The starting design was an antibody Fv modelled against a glutaredoxin-related protein from Pasteurellaceae, sitting over a helix and its neighbouring loops. All structures and binding outcomes here were computed, and none was measured.

Target sequence: MKPIVYFAPWCPDTAPFFAELERLHADVEKVDMVGNPAGLKAFLKLRDNHPAFESVKQNGYIGIPALLLDNGDVVLDKDQLAAIFNK

Starting Fv: VH: EVQLVESGAEVKKPGSSVKVSCKASGDTSSFDIYSWVRQAPGQGLEWMGGISQFFRFANYAQKFQGRVTITADESTSTAYMELSSLRSEDTAVYYCARVSFMDLDDGDTTLAMDVWGQGTTVTVSS VL: QSALTQPASVSGSLGQSVTISCTGSSSDGRGFRYLSWYQQHPGKAPNLMIYDTNRASGVSNRFSGSKSGNTASLTISGLQAEDEADYYCSSFTNILSAVFGGGTKLTVL

Predicted starting complex, target first:
Amino acid sequence: MKPIVYFAPWCPDTAPFFAELERLHADVEKVDMVGNPAGLKAFLKLRDNHPAFESVKQNGYIGIPALLLDNGDVVLDKDQLAAIFNK
Amino acid sequence: EVQLVESGAEVKKPGSSVKVSCKASGDTSSFDIYSWVRQAPGQGLEWMGGISQFFRFANYAQKFQGRVTITADESTSTAYMELSSLRSEDTAVYYCARVSFMDLDDGDTTLAMDVWGQGTTVTVSS
Amino acid sequence: QSALTQPASVSGSLGQSVTISCTGSSSDGRGFRYLSWYQQHPGKAPNLMIYDTNRASGVSNRFSGSKSGNTASLTISGLQAEDEADYYCSSFTNILSAVFGGGTKLTVL
Repeated sequence: MKPIVYFAPWCPDTAPFFAELERLHADVEKVDMVGNPAGLKAFLKLRDNHPAFESVKQNGYIGIPALLLDNGDVVLDKDQLAAIFNK
Repeated sequence: EVQLVESGAEVKKPGSSVKVSCKASGDTSSFDIYSWVRQAPGQGLEWMGGISQFFRFANYAQKFQGRVTITADESTSTAYMELSSLRSEDTAVYYCARVSFMDLDDGDTTLAMDVWGQGTTVTVSS
Repeated sequence: QSALTQPASVSGSLGQSVTISCTGSSSDGRGFRYLSWYQQHPGKAPNLMIYDTNRASGVSNRFSGSKSGNTASLTISGLQAEDEADYYCSSFTNILSAVFGGGTKLTVL
């Protein structure tokens, strides 16, 4: 299953996150939650139940873009993408 | 169960502004989305804009861009619509509505305005 | 922004059926995403009747919705006097963007 990145276009972190994915030639499914209500609902369920979001929720952040890997791990920090997708 | 109660009727002069409130009560959520819809006398429903509390982001129909501002206060569960530079054509009933994520039988999700306020009459006259 | 086209009026006799159409202006059907139908009696707020093709809670099974391609239909069977109202279709292009059809006045004869 292809990794999924949940995002909103106007979020300031979206552009640099996608620039890093593109630099790494990462093949991901992109879910624009503003244009995809089912995608937003899925993201909210993930955010409520996945420990990767604990810190962002405590600090009042949404936690997007969020990359969901096939193994169920979630990546919120673009600086971790190179280790996953190789330089 | 959610109820939406809007502020009372307003009479305004051309060129002024109006701010209508919409207080939500009951089983509300920080993920709720609210739309503003108006209806001029004898006319149809016209979508003006909406706001997502979760994203803290509002969007507007192109016709109203630059004159409408939609905001929300999570602590009071209240959304606001402000329309500026009023004209006589802005005489209408202004509704707020909650947009809900509705589950379909095939597991997909749709959107609908499932709860409506009672409407706020705004009259713009000299 | 896509327009939704409805007939201005329809009529039917008590006990009969009527169908109200809603047609998206976009040829690819995208102006028809996240469709819903609303009933509005004079002086009252609209009420959600149908979301996609499903009845909203509390809505009589005399109301049914269908959708095919770029056209949706609201069918009201067993017409009653209380069904005389304005009916609107609506579509969302995303969670923060919607349009309404022009509305259809139903007259019960």

Numbering is sequential along each chain, and binder residues are marked heavy or light. Heavy CDR2 laid aromatic rings across a largely hydrophobic patch that included target Trp10, Met33, Leu40 and Phe43. Heavy CDR3 covered the start of the helix, from target Pro37 to Lys41, while heavy CDR1 reached farther along it. The light chain met target Val34 and Pro37.

## Step 1: heavy Asp103 to Trp

Heavy Asp103, in CDR3, formed a salt bridge with target Lys41. The Trp variant was predicted to leave the binder far less able to bind the target, so the start remained the running best. It could not be placed reliably, but trading a complementary charge for a bulky neutral ring was the likely problem.

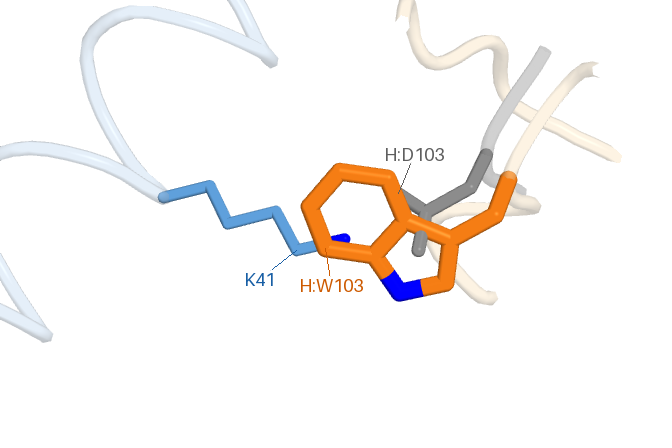
Heavy Asp103 (gray) to Trp (orange) beside target Lys41 (blue), with the variant laid onto the earlier design's pose. Throughout, dashed lines are the polar contacts of just the one model drawn; only those that persist from model to model count as bonds in the text.

## Step 2: light Asn94 to Ser

Light Asn94, in CDR3, rested against target Val34. The way I read the prediction, Ser was a loss for binding, and Asn stayed. The model gave no dependable pose, though the shorter side chain may have reached Val34 less well.

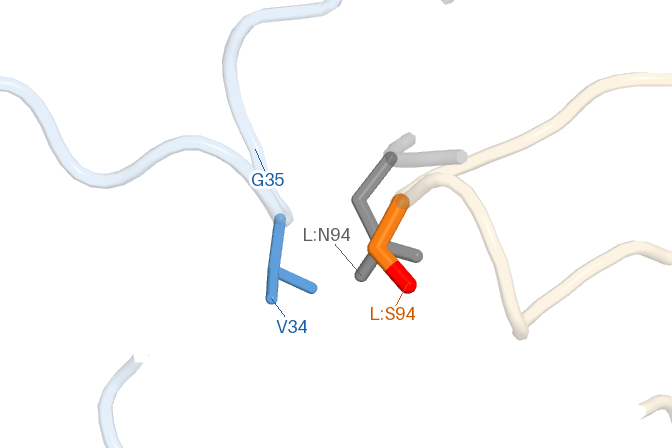
Light Asn94 to Ser, with target Val34 and Gly35.

## Step 3: light Asn94 to Met

The same Asn beside target Val34 next became a longer, nonpolar Met. The modelling suggested that this substitution, versus the running best, loosened binding, and it was dropped. The pose was again uncertain. Taken with Ser, the result hinted that the site suited Asn's particular size and amide group.

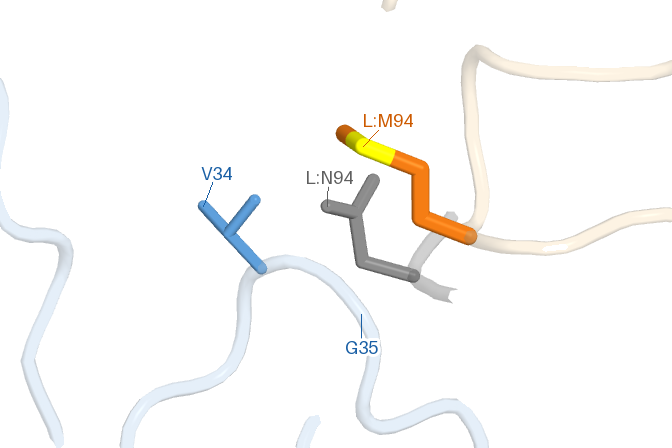
Light Asn94 to Met, with target Val34 and Gly35.

## Step 4: heavy Phe54 to Leu

Heavy Phe54, in CDR2, lay against target Phe43, Leu44 and Arg47 on the helix and Ile62 in a loop. With Leu, predicted binding held steady, and the running best kept Phe. Leu retained only the Ile62 contact, so a smaller hydrophobic group apparently sufficed.

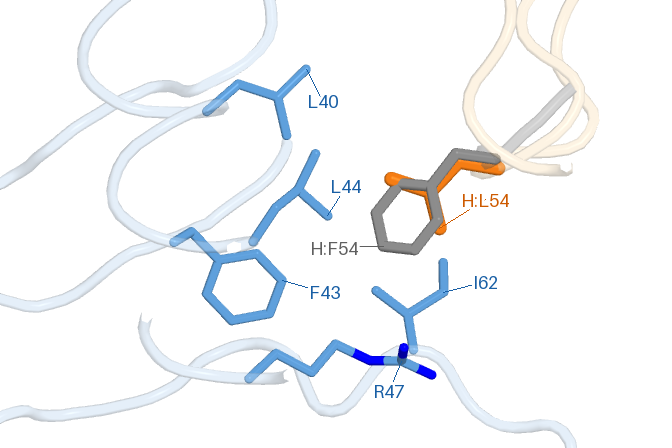
Heavy Phe54 to Leu, among target Leu40, Phe43, Leu44, Arg47 and Ile62.

## Step 5: heavy Phe31 to Tyr

Heavy Phe31, in CDR1, touched target Leu44. Relative to the running best, Tyr made the Fv a better predicted binder, and it was carried forward. Tyr kept the Leu44 contact and also reached target Asp48, hydrogen bonding to it. A side chain with a polar end probably suited this spot near an acidic residue better than a bare ring did.

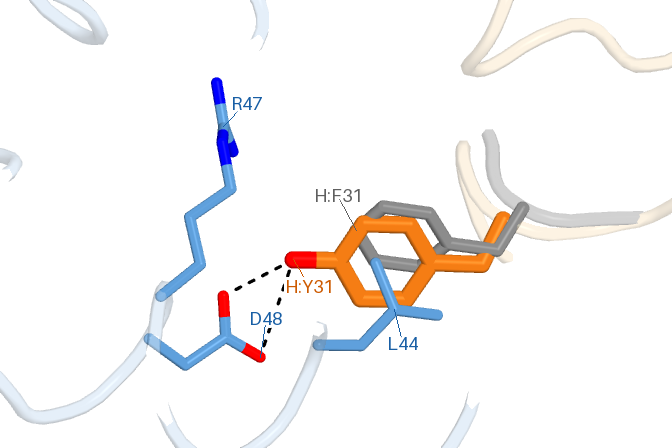
Heavy Phe31 to Tyr, with target Leu44, Arg47 and Asp48.

## Step 6: heavy Phe101 to Leu

Heavy Phe101, in CDR3, sat on target Pro37 and Leu40. Leu at this position yielded a tighter binder in the model and joined the running best. It kept those contacts and added target Lys41. The smaller, branched side chain may have fitted the helix more closely, including the nonpolar stem of that lysine.

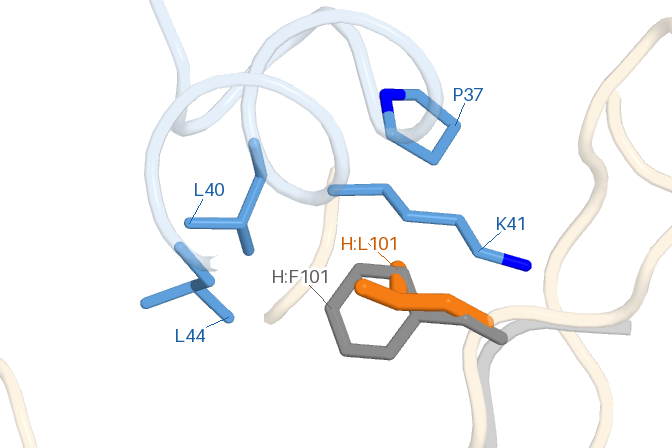
Heavy Phe101 to Leu, with target Pro37, Leu40, Lys41 and Leu44.

## Step 7: heavy Tyr31 to Asn

Heavy Tyr31 contacted target Leu44 and hydrogen bonded to Asp48. The Asn variant was expected to be just as able to bind the target, and Tyr stayed. Asn touched only Leu44, which suggested that the hydrogen bond was dispensable. Polarity, shared by Tyr and Asn, may have mattered more.

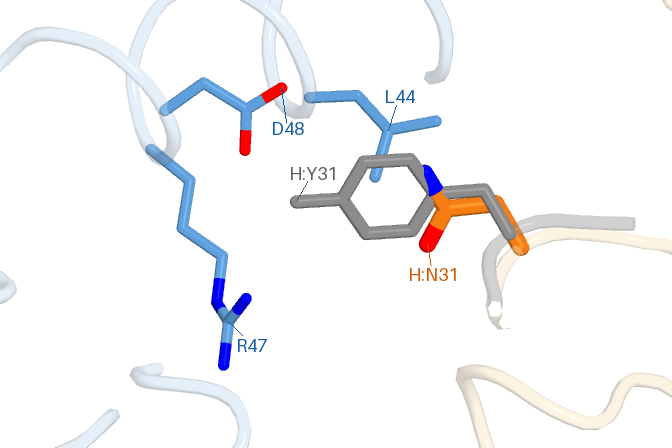
Heavy Tyr31 to Asn, with target Leu44, Arg47 and Asp48.

## Step 8: heavy Arg56 to Tyr

Heavy Arg56, in CDR2, hydrogen bonded to the backbone of target Gly60. As I saw it, Tyr was a non-event for predicted binding, and Arg remained. Tyr made no consistent contact with the target, so the original bond probably contributed little, as is common where water competes for the same groups.

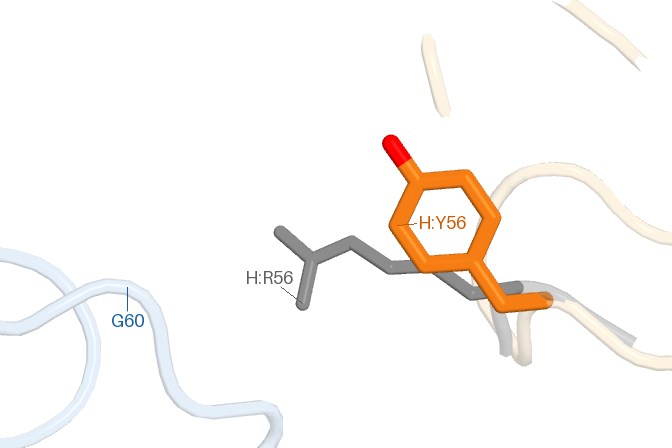
Heavy Arg56 to Tyr, with target Gly60.

## Step 9: heavy Phe55 to Tyr

Heavy Phe55, in CDR2, nestled among target Ala8, Trp10, Met33, Leu40 and Ile64. The modelled complex suggested that Tyr greatly loosened binding versus the running best, so it was set aside. Only the Met33 contact survived. This hydrophobic pocket probably offered the added hydroxyl neither room nor a hydrogen-bonding partner.

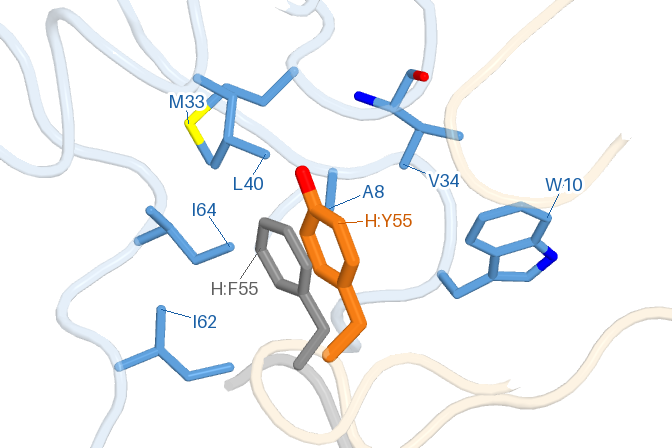
Heavy Phe55 to Tyr, among target Ala8, Trp10, Met33, Leu40 and Ile64.

## Step 10: heavy Leu101 to Asp

Heavy Leu101 leaned on target Pro37, Leu40 and Lys41. With Asp, computed binding weakened sharply, and Leu was retained. Asp only grazed Pro37 and Lys41 and lost Leu40. Any attraction to the lysine apparently could not repay the cost of putting a charge against nonpolar surface.

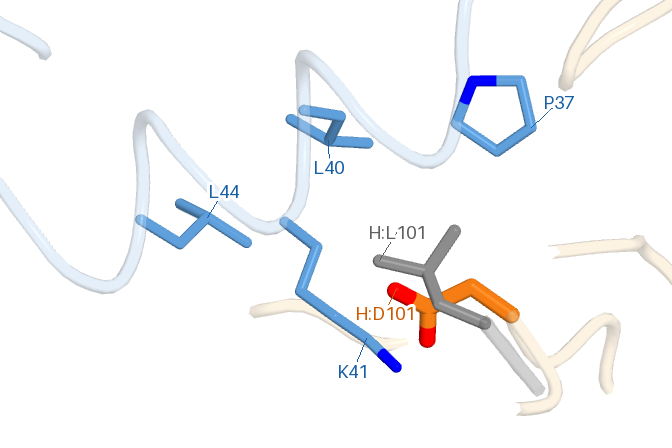
Heavy Leu101 to Asp, with target Pro37, Leu40, Lys41 and Leu44.

## Step 11: heavy Phe57 to His

Heavy Phe57, in CDR2, lay against target Trp10. Relative to the running best, His made the Fv a better binder in the prediction, and it was kept. His touched the same Trp10, so the contacts did not explain the gain. A smaller, more polar ring may simply have sat there more comfortably.

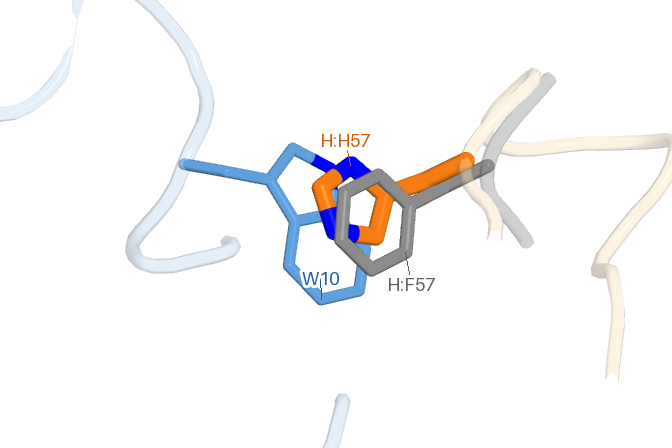
Heavy Phe57 to His, with target Trp10.

## Step 12: heavy Phe55 to Met

Heavy Phe55 still occupied the pocket formed by target Ala8, Trp10, Met33, Leu40 and Ile64. Met, applied to this binder, yielded a looser predicted complex and was not kept. It reached only Trp10 and Met33, and a new hydrogen bond from heavy Tyr31 to target Arg47 did not make up the difference. The flexible chain probably matched the pocket's chemistry without filling it as the ring had.

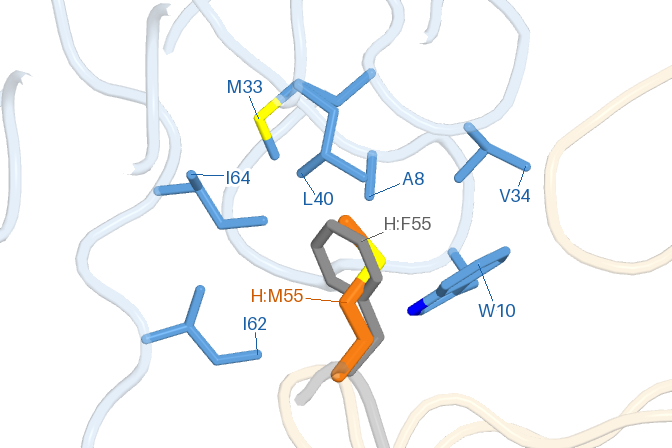
Heavy Phe55 to Met, among target Ala8, Trp10, Met33, Leu40 and Ile64.

## Step 13: heavy Phe54 to Gln

Heavy Phe54 spanned target Phe43, Leu44, Arg47 and Ile62. The Gln variant was predicted to leave the binder much less able to bind, and Phe stayed. Gln touched only Ile62. Elsewhere, heavy Phe55 gained contact with target Ile62, and light Tyr34 hydrogen bonded to the backbone of target Gly35. Since Leu had shed the same contacts harmlessly, the likely cost was a polar amide in hydrophobic surroundings.

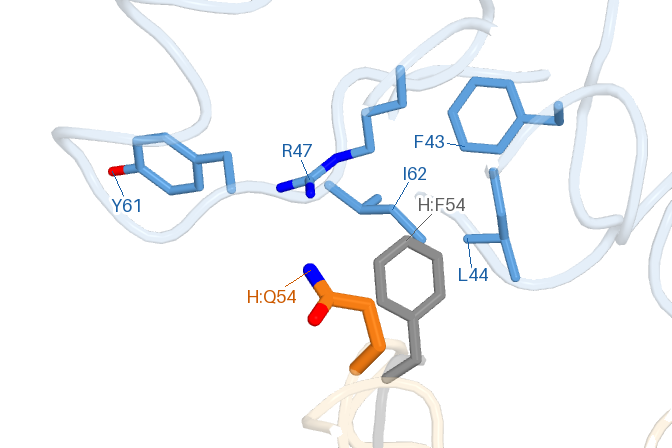
Heavy Phe54 to Gln, among target Phe43, Leu44, Arg47, Tyr61 and Ile62.

## Step 14: heavy Leu101 to Lys

Heavy Leu101, against target Pro37, Leu40 and Lys41, was swapped for a positively charged residue. By my reading, Lys was a large loss for predicted binding, and the running best stood. No trustworthy pose emerged. Repulsion from target Lys41 may have contributed, but Asp had also fared badly, suggesting that the site tolerated neither charge.

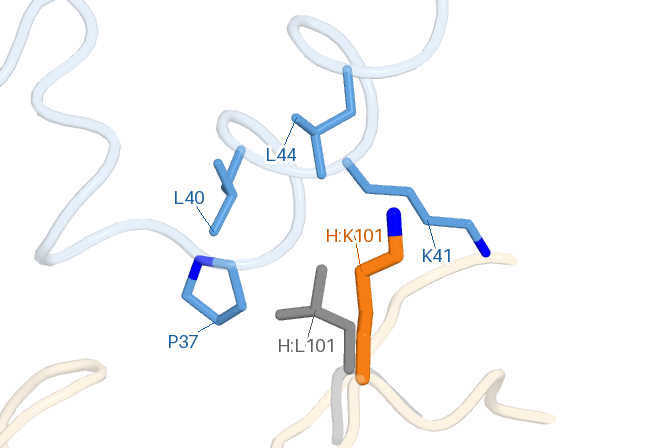
Heavy Leu101 to Lys, laid onto the earlier design's pose, with target Pro37, Leu40, Lys41 and Leu44.

## Step 15: heavy Tyr31 to Asn

This substitution returned with heavy His57 now present, while heavy Tyr31 still touched target Leu44 and bonded to Asp48. The modelled complex suggested that Asn did not appreciably change binding, so Tyr remained. Asn again contacted only Leu44, supporting the idea that either polar residue could serve.

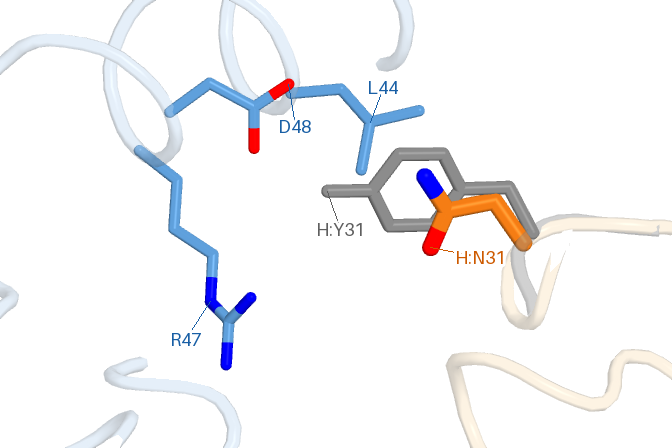
Heavy Tyr31 to Asn, beside target Leu44, Arg47 and Asp48.

## The overall best design

The best design carried heavy Phe31 to Tyr, Phe101 to Leu and Phe57 to His. It was predicted to bind far better than the start, with a confidently modelled interface.

Final Fv: VH: EVQLVESGAEVKKPGSSVKVSCKASGDTSSYDIYSWVRQAPGQGLEWMGGISQFFRHANYAQKFQGRVTITADESTSTAYMELSSLRSEDTAVYYCARVSLMDLDDGDTTLAMDVWGQGTTVTVSS VL: QSALTQPASVSGSLGQSVTISCTGSSSDGRGFRYLSWYQQHPGKAPNLMIYDTNRASGVSNRFSGSKSGNTASLTISGLQAEDEADYYCSSFTNILSAVFGGGTKLTVL

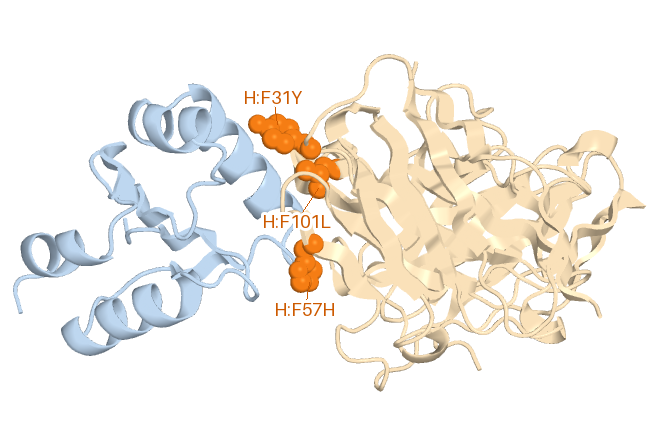
The whole final complex, with the target pale blue, the binder pale orange and the side chains that differ from the start as orange spheres.

The predictions favored a hydrophobic core with well-matched shapes. That meant Phe at heavy 55 for the pocket around target Trp10 and Met33, Phe or Leu at heavy 54 beside target Ile62, and Leu at heavy 101 against target Pro37, Leu40 and Lys41.

Around that core they favored more polar residues: Asp at heavy 103 to pair with target Lys41, His at heavy 57 against target Trp10, Tyr or Asn at heavy 31 near target Leu44, and Asn at light 94 beside target Val34. Heavy 56 accepted either Arg or Tyr. Light Ile95 made a backbone hydrogen bond to target Val34 in both the starting and final designs, though its importance went untested.

The changes to avoid, by these predictions, were above all a polar group at heavy 54 or 55, either charge at heavy 101, and a bulky ring in place of the salt bridge at heavy 103. Met at heavy 55 and Ser or Met at light 94 carried smaller but clear predicted costs.